User: One aspartate of this acyl carrier protein from Clostridia sits ringed by heavy-chain residues of a designed antibody Fv.

The target sequence is: MFERTVAILADHFDGDASEITRESALVDDLGLSSLEVITIVSEFESEFDIEVPDRVIPTLRTVGDIVDYLEKNAE

The starting Fv is: VH: QVQLVQSGAEVKKPGSSVKVSCKASGYTFTRRFINWVRQAPGQGLEWMGRVNFNNGKTDYAEKFKKRVTITADKSTSTAYMELSSLRSEDTAVYYCARLISTEDGLAYWGQGTLVTVSS VL: EIVLTQSPDFQSVTPKEKVTITCSANSAVFFVYWYQQKPDQSPKLWVHGTSNLASGVPSRFSGSGSGTDFTLTINSLEAEDAATYYCHHDWDLPWTFGGGTKVEIK

Predicted structure:
Amino acid sequence: MFERTVAILADHFDGDASEITRESALVDDLGLSSLEVITIVSEFESEFDIEVPDRVIPTLRTVGDIVDYLEKNAE
Amino acid sequence: QVQLVQSGAEVKKPGSSVKVSCKASGYTFTRRFINWVRQAPGQGLEWMGRVNFNNGKTDYAEKFKKRVTITADKSTSTAYMELSSLRSEDTAVYYCARLISTEDGLAYWGQGTLVTVSS
Amino acid sequence: EIVLTQSPDFQSVTPKEKVTITCSANSAVFFVYWYQQKPDQSPKLWVHGTSNLASGVPSRFSGSGSGTDFTLTINSLEAEDAATYYCHHDWDLPWTFGGGTKVEIK
């Protein structure tokens, strides 16, 4: 799951994707705005055929938070 | 733990420049951006810009874009904010900050640097 | 640029009473952050993601809202809650803060 998550994030990260870890902050480490995070969440919804409720999106602060959500909620 | 320690207070004349330093300790590879935020006496918080510690890339608020230079020295874990053509309205406390916490629900702010601009 | 407008600018409130602070954005953001600042101190992250209390924040605080309108509530004001509160967004660059709401004990 982590590798698939990083693959999607890599198109939006201005840096070396191999440096991304579960602890990487989406905003202050990857440089993403919250708008960009929501755009990327839509890509995850499409890729994994899932829905991420609006109340969940603000809790996704690190790459690890995304991975954990996907592992729990994707088939 | 990340700790941000800033340089001391400064008194400057109009038209001069100031350069404030911010030394990060506990910095790790995953902590790339440092923000600069200022607060004039009795006023609110105003975001000035940020720098990527890893590659030096910057984003600036339009208001400051022509007068501010934000830099980072990875080898010393120190960020710098230089504001030129100082005016009396630039009198403020200048903070460096990591605005978004990841693990402990906390942001990290420097102690602030008072810059006073007076003739 | 997204402008965050806080209301009221100032509140003087009797201990144990409810405090309500609003933050209104001139265009939709998805969520906001709240900072607490006491005199001569750096701001502290208080609430993230609109409603998630930062570590160590008492449960008497709550945040709510969506779109353009957000609220920070203190359901029973304590003396240590006297401070200035700022909302903040990271929706799109540049980042901005609200103008602040100063809360005092009456």

How do they meet?

Model: All structures and binding effects here come from computed models of the complex, not from measurement. Numbering runs sequentially along each chain. That aspartate is target Asp28, and the heavy chain also covers nearby Asp29 and Glu19. The light chain meets target Ser34, Leu35, Ile38, Ile57 and Pro58. Each mutant is built on and compared with the incumbent, the best design so far.

User: Heavy-chain Phe33 lies against target Asp28 and Gly31, and the heavy-chain Ser101 backbone hydrogen-bonds to target Arg61. Would F33Y+S101G be predicted to lose grip?

Model: No, its predicted grip tightens, and it becomes the incumbent. Tyr33 keeps the old contacts, while the Gly101 backbone bonds to both target Asp28 and Arg61. Glycine may let CDR-H3 settle closer, though neither mutation is tested alone.

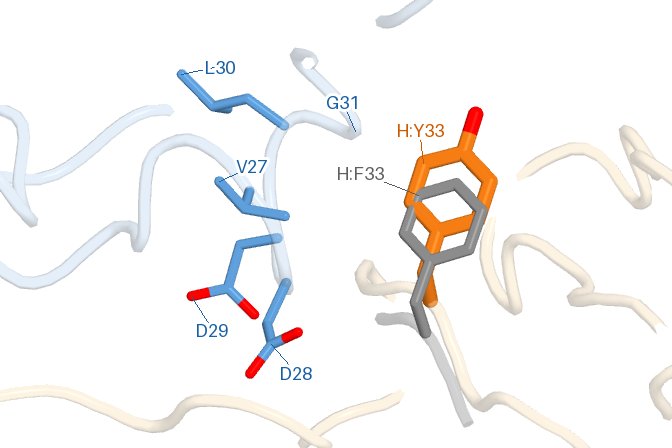
Heavy-chain F33Y beside target Asp28 and Gly31, with the old side chain gray, the new one orange and target residues blue. In every panel, a dashed line is a polar contact in that particular model; some don't hold up in repeat predictions, and the text doesn't count them.

User: Heavy-chain Arg32 rests on target Asp29, while heavy-chain Asn52 grazes target Asp14 and Asn55 bonds to its backbone. Is R32E+N52L+N55E a stronger or weaker candidate in the models?

Model: Far weaker, it seems, with no reliable binding pose. Adding two carboxylates and removing a positive charge beside an acidic surface may cause repulsion.

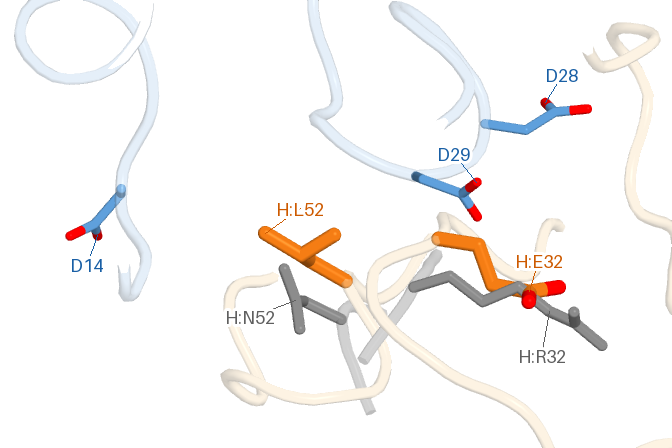
Heavy-chain R32E+N52L overlaid on the incumbent's pose, near target Asp14 and Asp29.

User: Heavy-chain Phe29 has no steady contact, Arg31 brushes target Glu19 and Asp29, and heavy-chain Asn54 hydrogen-bonds to that glutamate. Tell me what F29Y+R31Y+N54K does to predicted affinity.

Model: It raises it, and all three carry forward. Tyr29 still lacks a steady partner, Tyr31 only skims target Asp29, and Lys54 skims target Glu19. Lysine suits an acidic neighborhood, but these contacts don't explain the gain.

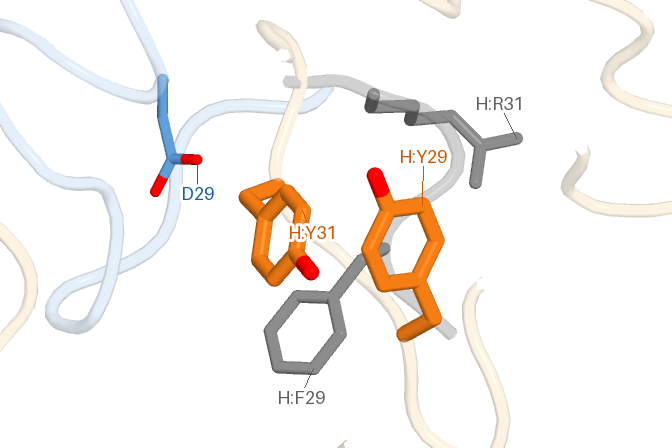
Heavy-chain R31Y+F29Y near target Asp29, with the previous binder overlaid on the new pose.

User: Heavy-chain Arg32 now contacts target Phe13 and Asp29 and salt-bridges Glu19. Heavy-chain Arg98 contacts target Asp28 and salt-bridges Asp29, and heavy-chain Thr102 grazes target Arg61. Is R32K+R98L+T102V predicted to bind less well?

Model: Yes, much weaker binding is predicted, and the complex cannot be placed with confidence. Leucine cannot pair with the target's aspartates as Arg98 does, which is one plausible cause.

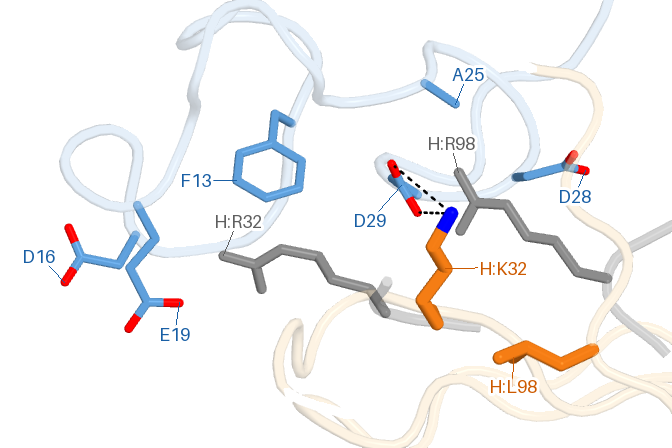
Heavy-chain R32K+R98L near target Glu19, Asp28 and Asp29.

User: Heavy-chain Leu99 skims target Asp28, and heavy-chain Gly101 bonds to target Asp28 and Arg61. With Arg32 changed too, how does R32H+L99H+G101R look for predicted binding?

Model: Poor; it deteriorates sharply, leaving no dependable pose. An arginine replacing glycine could crowd the loop and repel target Arg61, though the histidines may contribute.

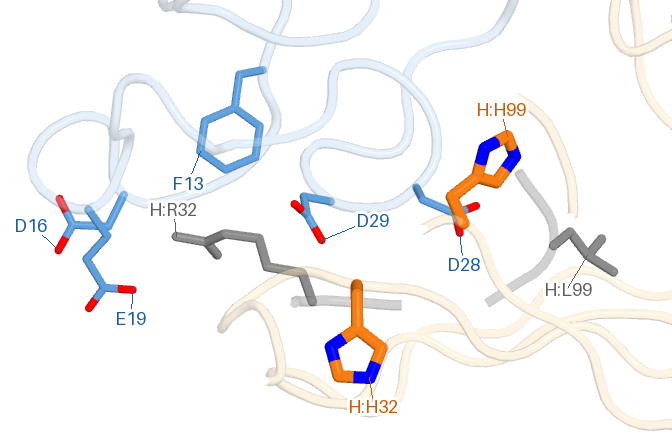
Heavy-chain R32H+L99H near target Phe13, Glu19 and Asp28.

User: Heavy-chain Arg50 hydrogen-bonds to the backbone of target Gly31, and heavy-chain Arg32 still pairs with target Glu19. Would R32K+R50I lose grip in the models?

Model: Yes, its modelled grip loosens greatly, and no convincing arrangement emerges. Isoleucine's side chain cannot donate that hydrogen bond, and lysine keeps arginine's charge without its broad, flat tip. Either could matter.

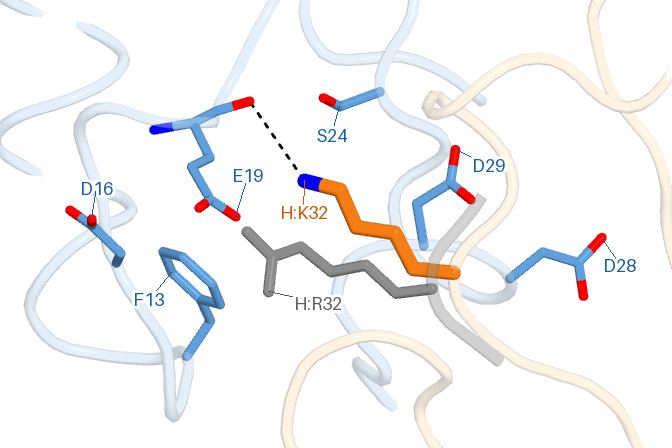
Heavy-chain R32K near target Phe13, Glu19 and Asp29.

User: Heavy-chain Tyr31 brushes target Asp29, and light-chain Asn52 brushes target Pro58 and Thr59. Light-chain Trp91 covers target Ser34, Leu35 and Ile38. Is heavy-chain Y31Q with light-chain N52H+W91V a stronger or weaker candidate?

Model: Much weaker, the predictions suggest. Gln31 remains marginal and His52 sits more firmly on its neighbors. Val91 keeps the backbone hydrogen bonds but loses the packing, and light-chain Phe30 shifts from target Asp54, Ile57 and Pro58 toward Ser34 and Leu35. Valine is probably too small to cover this hydrophobic patch.

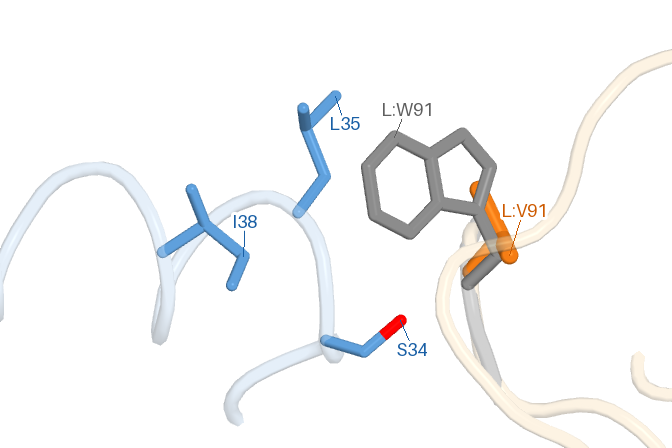
Light-chain W91V beside target Ser34, Leu35 and Ile38.

User: Heavy-chain Arg50 holds the target's Gly31 backbone, while heavy-chain Leu99 and Gly101 border target Asp28. Tell me what R50H+L99E+G101A does to predicted affinity.

Model: It lowers it drastically, and the pose becomes uncertain. Glu99 would put a negative charge beside target Asp28, histidine may fall short of Gly31, and alanine may constrain the loop.

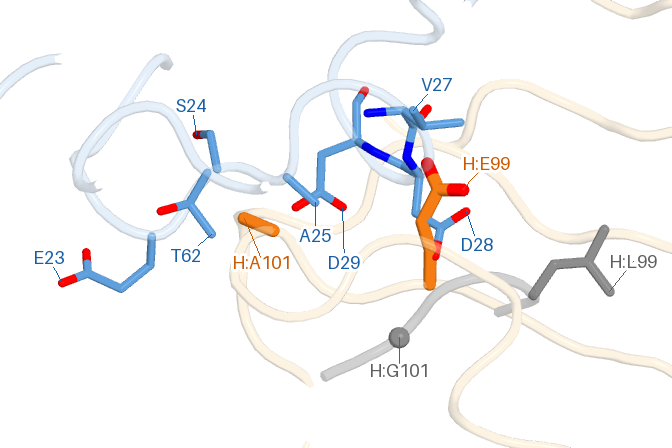
Heavy-chain G101A+L99E overlaid on the incumbent's pose, near target Val27, Asp28 and Asp29.

User: Heavy-chain Asn35 only grazes target Asp28, as light-chain Gly49 does target Pro58. Would heavy-chain N35A with light-chain G49P be expected to bind less well?

Model: Yes, far weaker binding is expected, without a credible pose. Such faint contacts don't account for it. Proline may distort CDR-L2, or Asn35 may support the neighboring loops.

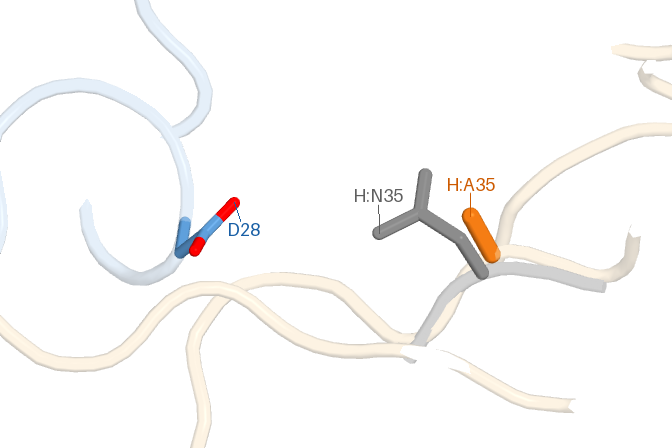
Heavy-chain N35A overlaid on the incumbent's pose, near target Asp28.

User: Light-chain Phe30 lies across target Ile38, Asp54, Ile57 and Pro58, light-chain Trp91 covers target Leu35, and heavy-chain Leu99 skims target Asp28. How does heavy-chain L99R with light-chain F30G+W91N look?

Model: Poor; predicted binding falls steeply, with no settled pose. Removing both rings probably leaves the target's hydrophobic patch uncovered.

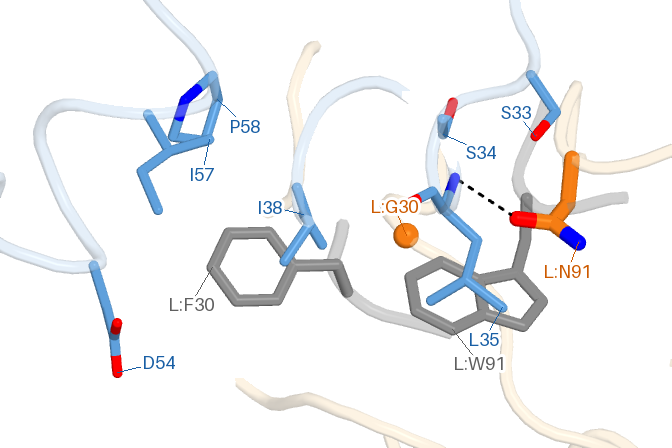
Light-chain W91N+F30G near target Leu35, Ile38 and Ile57.

User: Heavy-chain Leu99 and Thr102 lightly touch target Asp28 and Arg61, respectively, and light-chain Phe30 covers that patch. Would heavy-chain L99I+T102S with light-chain F30R be predicted to lose grip?

Model: Yes, its predicted grip loosens considerably. Ile99 and Ser102 keep their faint contacts. Arg30 retains target Ile38 and salt-bridges Asp54, but gives up Ile57 and Pro58. A charge pair seems a poor trade for nonpolar cover here.

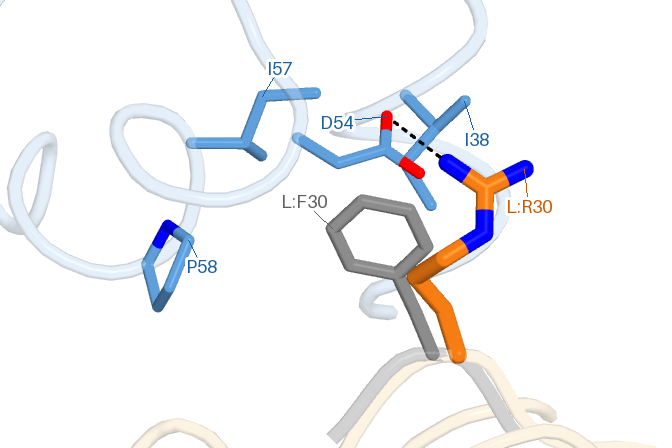
Light-chain F30R beside target Ile38, Asp54, Ile57 and Pro58.

User: Light-chain Phe31 rests on target Ser34 and Pro58, light-chain Gly49 grazes that proline, and heavy-chain Gly101 bonds to target Asp28 and Arg61. Is heavy-chain G101S with light-chain F31Y+G49S predicted to be stronger or weaker?

Model: Far weaker, by prediction. Tyr31 keeps the ring's contacts, Ser49 has no steady partner, and Ser101 bonds only to target Asp28. Heavy-chain Arg98 loses its salt bridge, and Ile100 loses its hold on target Val27 and Asp28. Restoring serine may unseat CDR-H3, though it isn't the only change.

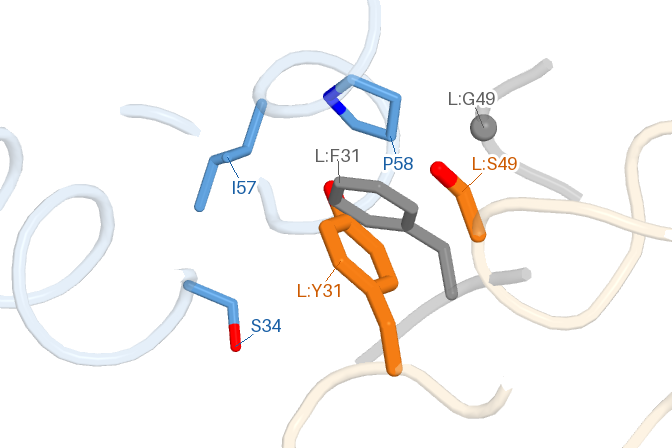
Light-chain F31Y+G49S near target Ser34 and Pro58.

User: Both light-chain Phe31 and Gly49 border target Pro58. Tell me what F31R+G49A does to predicted affinity.

Model: It lowers it substantially. Arg31 contacts target Pro58 and bonds to its backbone but leaves Ser34, while Ala49 stays marginal. Heavy-chain Gly101 also loses its bond to target Arg61. A ring may fit better here, or position 49 may need glycine.

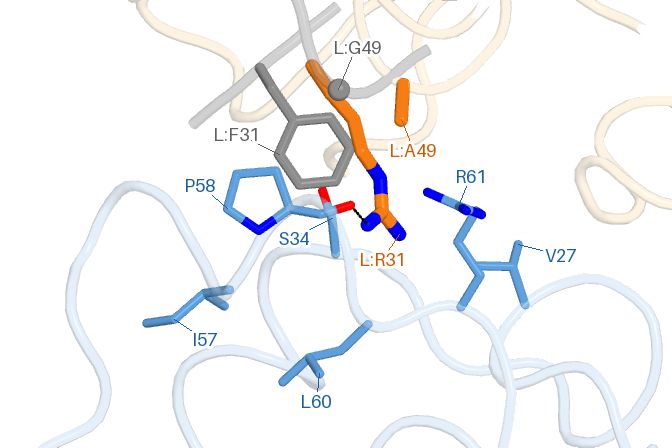
Light-chain F31R+G49A near target Ser34, Pro58 and Arg61.

User: Heavy-chain Tyr33 lies against target Asp28 and Gly31, and heavy-chain Gly101 bonds to target Asp28 and Arg61. Is Y33E+G101A predicted to bind less well than the incumbent?

Model: Yes, much weaker binding is predicted, with no trustworthy pose. Glutamate removes a ring and brings like charge toward the target's aspartates, while alanine may hinder the loop.

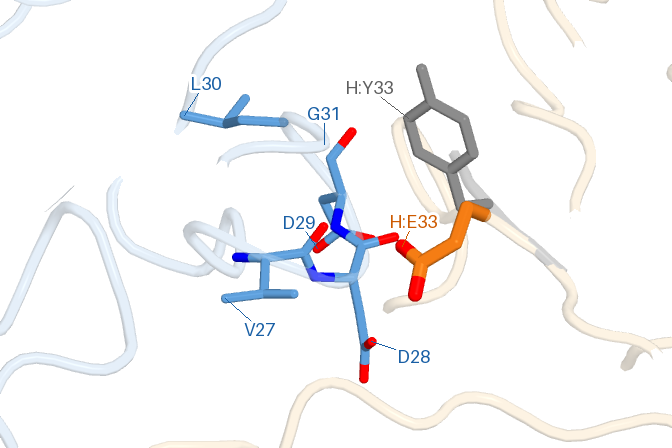
Heavy-chain Y33E overlaid on the incumbent's pose, near target Asp28, Asp29 and Gly31.

User: Heavy-chain Arg32 contacts target Phe13, Glu19 and Asp29, and heavy-chain Asn55 brushes target Asp14. Light-chain Phe30 covers target Ile38, Asp54, Ile57 and Pro58. How does heavy-chain R32F+N55E with light-chain F30L look?

Model: Promising: predicted binding improves, making this the incumbent. Phe32 rests on target Asp29, heavy-chain Tyr31 gains packing on target Glu19, and Glu55 skims target residues 14 to 16. Light-chain Leu30 keeps all the old contacts except Pro58. The Arg32 salt bridge is therefore dispensable in this setting. Rearranged aromatic packing may compensate, but no mutation can be credited alone.

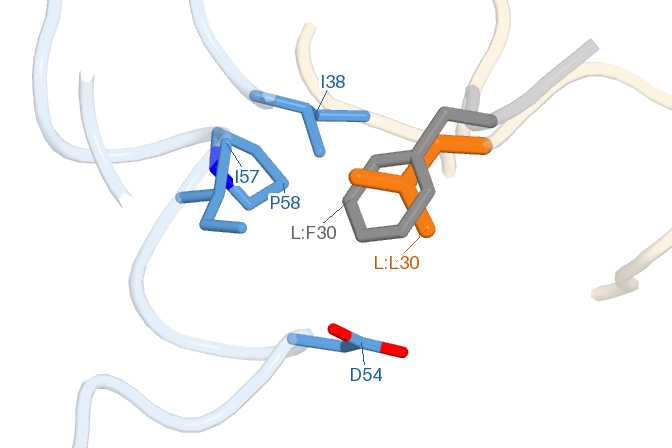
Light-chain F30L beside target Ile38, Asp54, Ile57 and Pro58.

User: Heavy-chain Phe32 sits on target Asp29, and heavy-chain Leu99 skims target Asp28. Would F32L+L99Y lose grip in the models?

Model: Yes, its modelled grip loosens greatly. Both new residues make only glancing contact. Heavy-chain Tyr29 loses the hydrogen bond to target Asp29 that it makes in the incumbent, and heavy-chain Tyr31 and Tyr33 come off target Leu30. Phe32 may brace this aromatic cluster, or Tyr99 may disturb it.

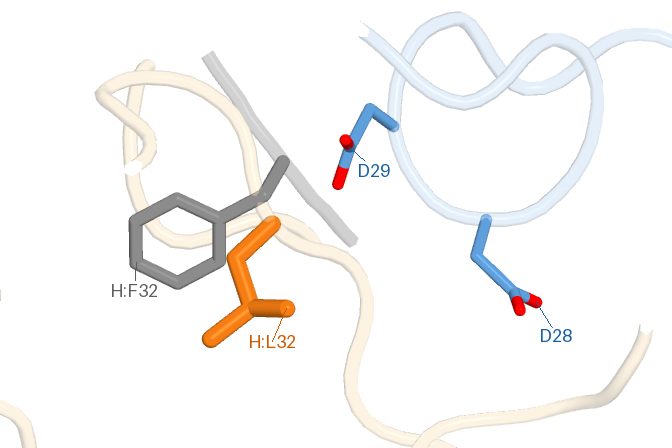
Heavy-chain F32L near target Asp28 and Asp29.

User: Heavy-chain Tyr29 bonds to target Asp29, which heavy-chain Asn52 grazes, and heavy-chain Glu55 skims target Asp14 to Asp16. Is Y29F+N52F+E55N a stronger or weaker candidate?

Model: Weaker in the predictions, it seems. All three new residues touch only lightly, and heavy-chain Lys54 stops packing against target Glu19. Phenylalanine lacks the hydroxyl that can bond to target Asp29, a plausible part of the loss.

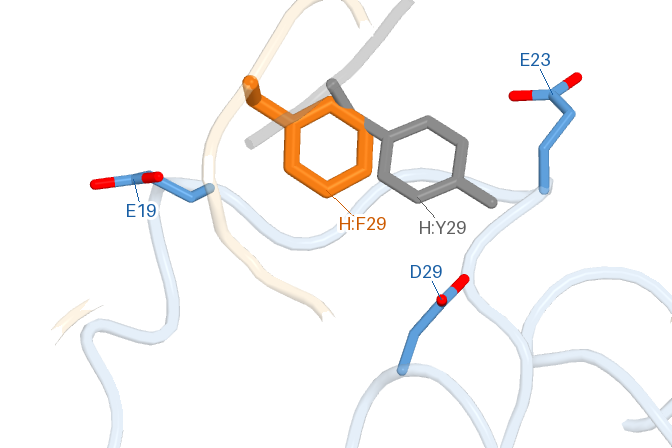
Heavy-chain Y29F near target Glu19 and Asp29.

User: Which design comes out best?

Model: The one carrying heavy-chain F29Y+R31Y+R32F+F33Y+N54K+N55E+S101G and light-chain F30L. It has a confidently modelled interface and is predicted to bind far better than the start.

Its sequence is: VH: QVQLVQSGAEVKKPGSSVKVSCKASGYTYTYFYINWVRQAPGQGLEWMGRVNFKEGKTDYAEKFKKRVTITADKSTSTAYMELSSLRSEDTAVYYCARLIGTEDGLAYWGQGTLVTVSS VL: EIVLTQSPDFQSVTPKEKVTITCSANSAVLFVYWYQQKPDQSPKLWVHGTSNLASGVPSRFSGSGSGTDFTLTINSLEAEDAATYYCHHDWDLPWTFGGGTKVEIK

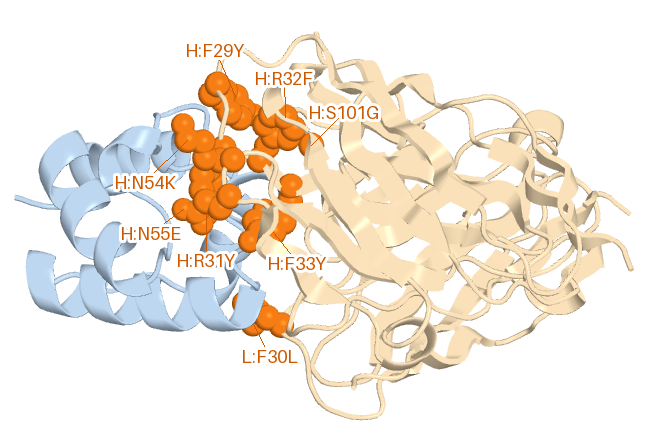
The final complex, with the target pale blue, the binder pale orange and side chains that differ from the start as orange spheres.

User: What does this target want from a binder?

Model: The predictions favor positive charges and hydrogen-bond donors facing its acidic side. Heavy-chain Arg98 pairs with target Asp28 and Asp29, heavy-chain Lys54 with target Glu19, and heavy-chain Lys57 with target Asp14, while heavy-chain Arg50 holds the target's Gly31 backbone. They also favor rings at heavy-chain 29, 31, 32 and 33, and glycine at 101, where CDR-H3 offers its backbone to target Asp28 and Arg61.

The hydrophobic side appears to want light-chain Trp91 over target Leu35 and Ile38, a nonpolar residue such as leucine at light-chain 30, and Phe31 against target Pro58.

The models argue against shrinking or charging those light-chain residues, placing acids near target Asp28 and Asp29, or replacing heavy-chain Leu99 or light-chain Gly49. Because mutations come in groups, each of these preferences remains an inference.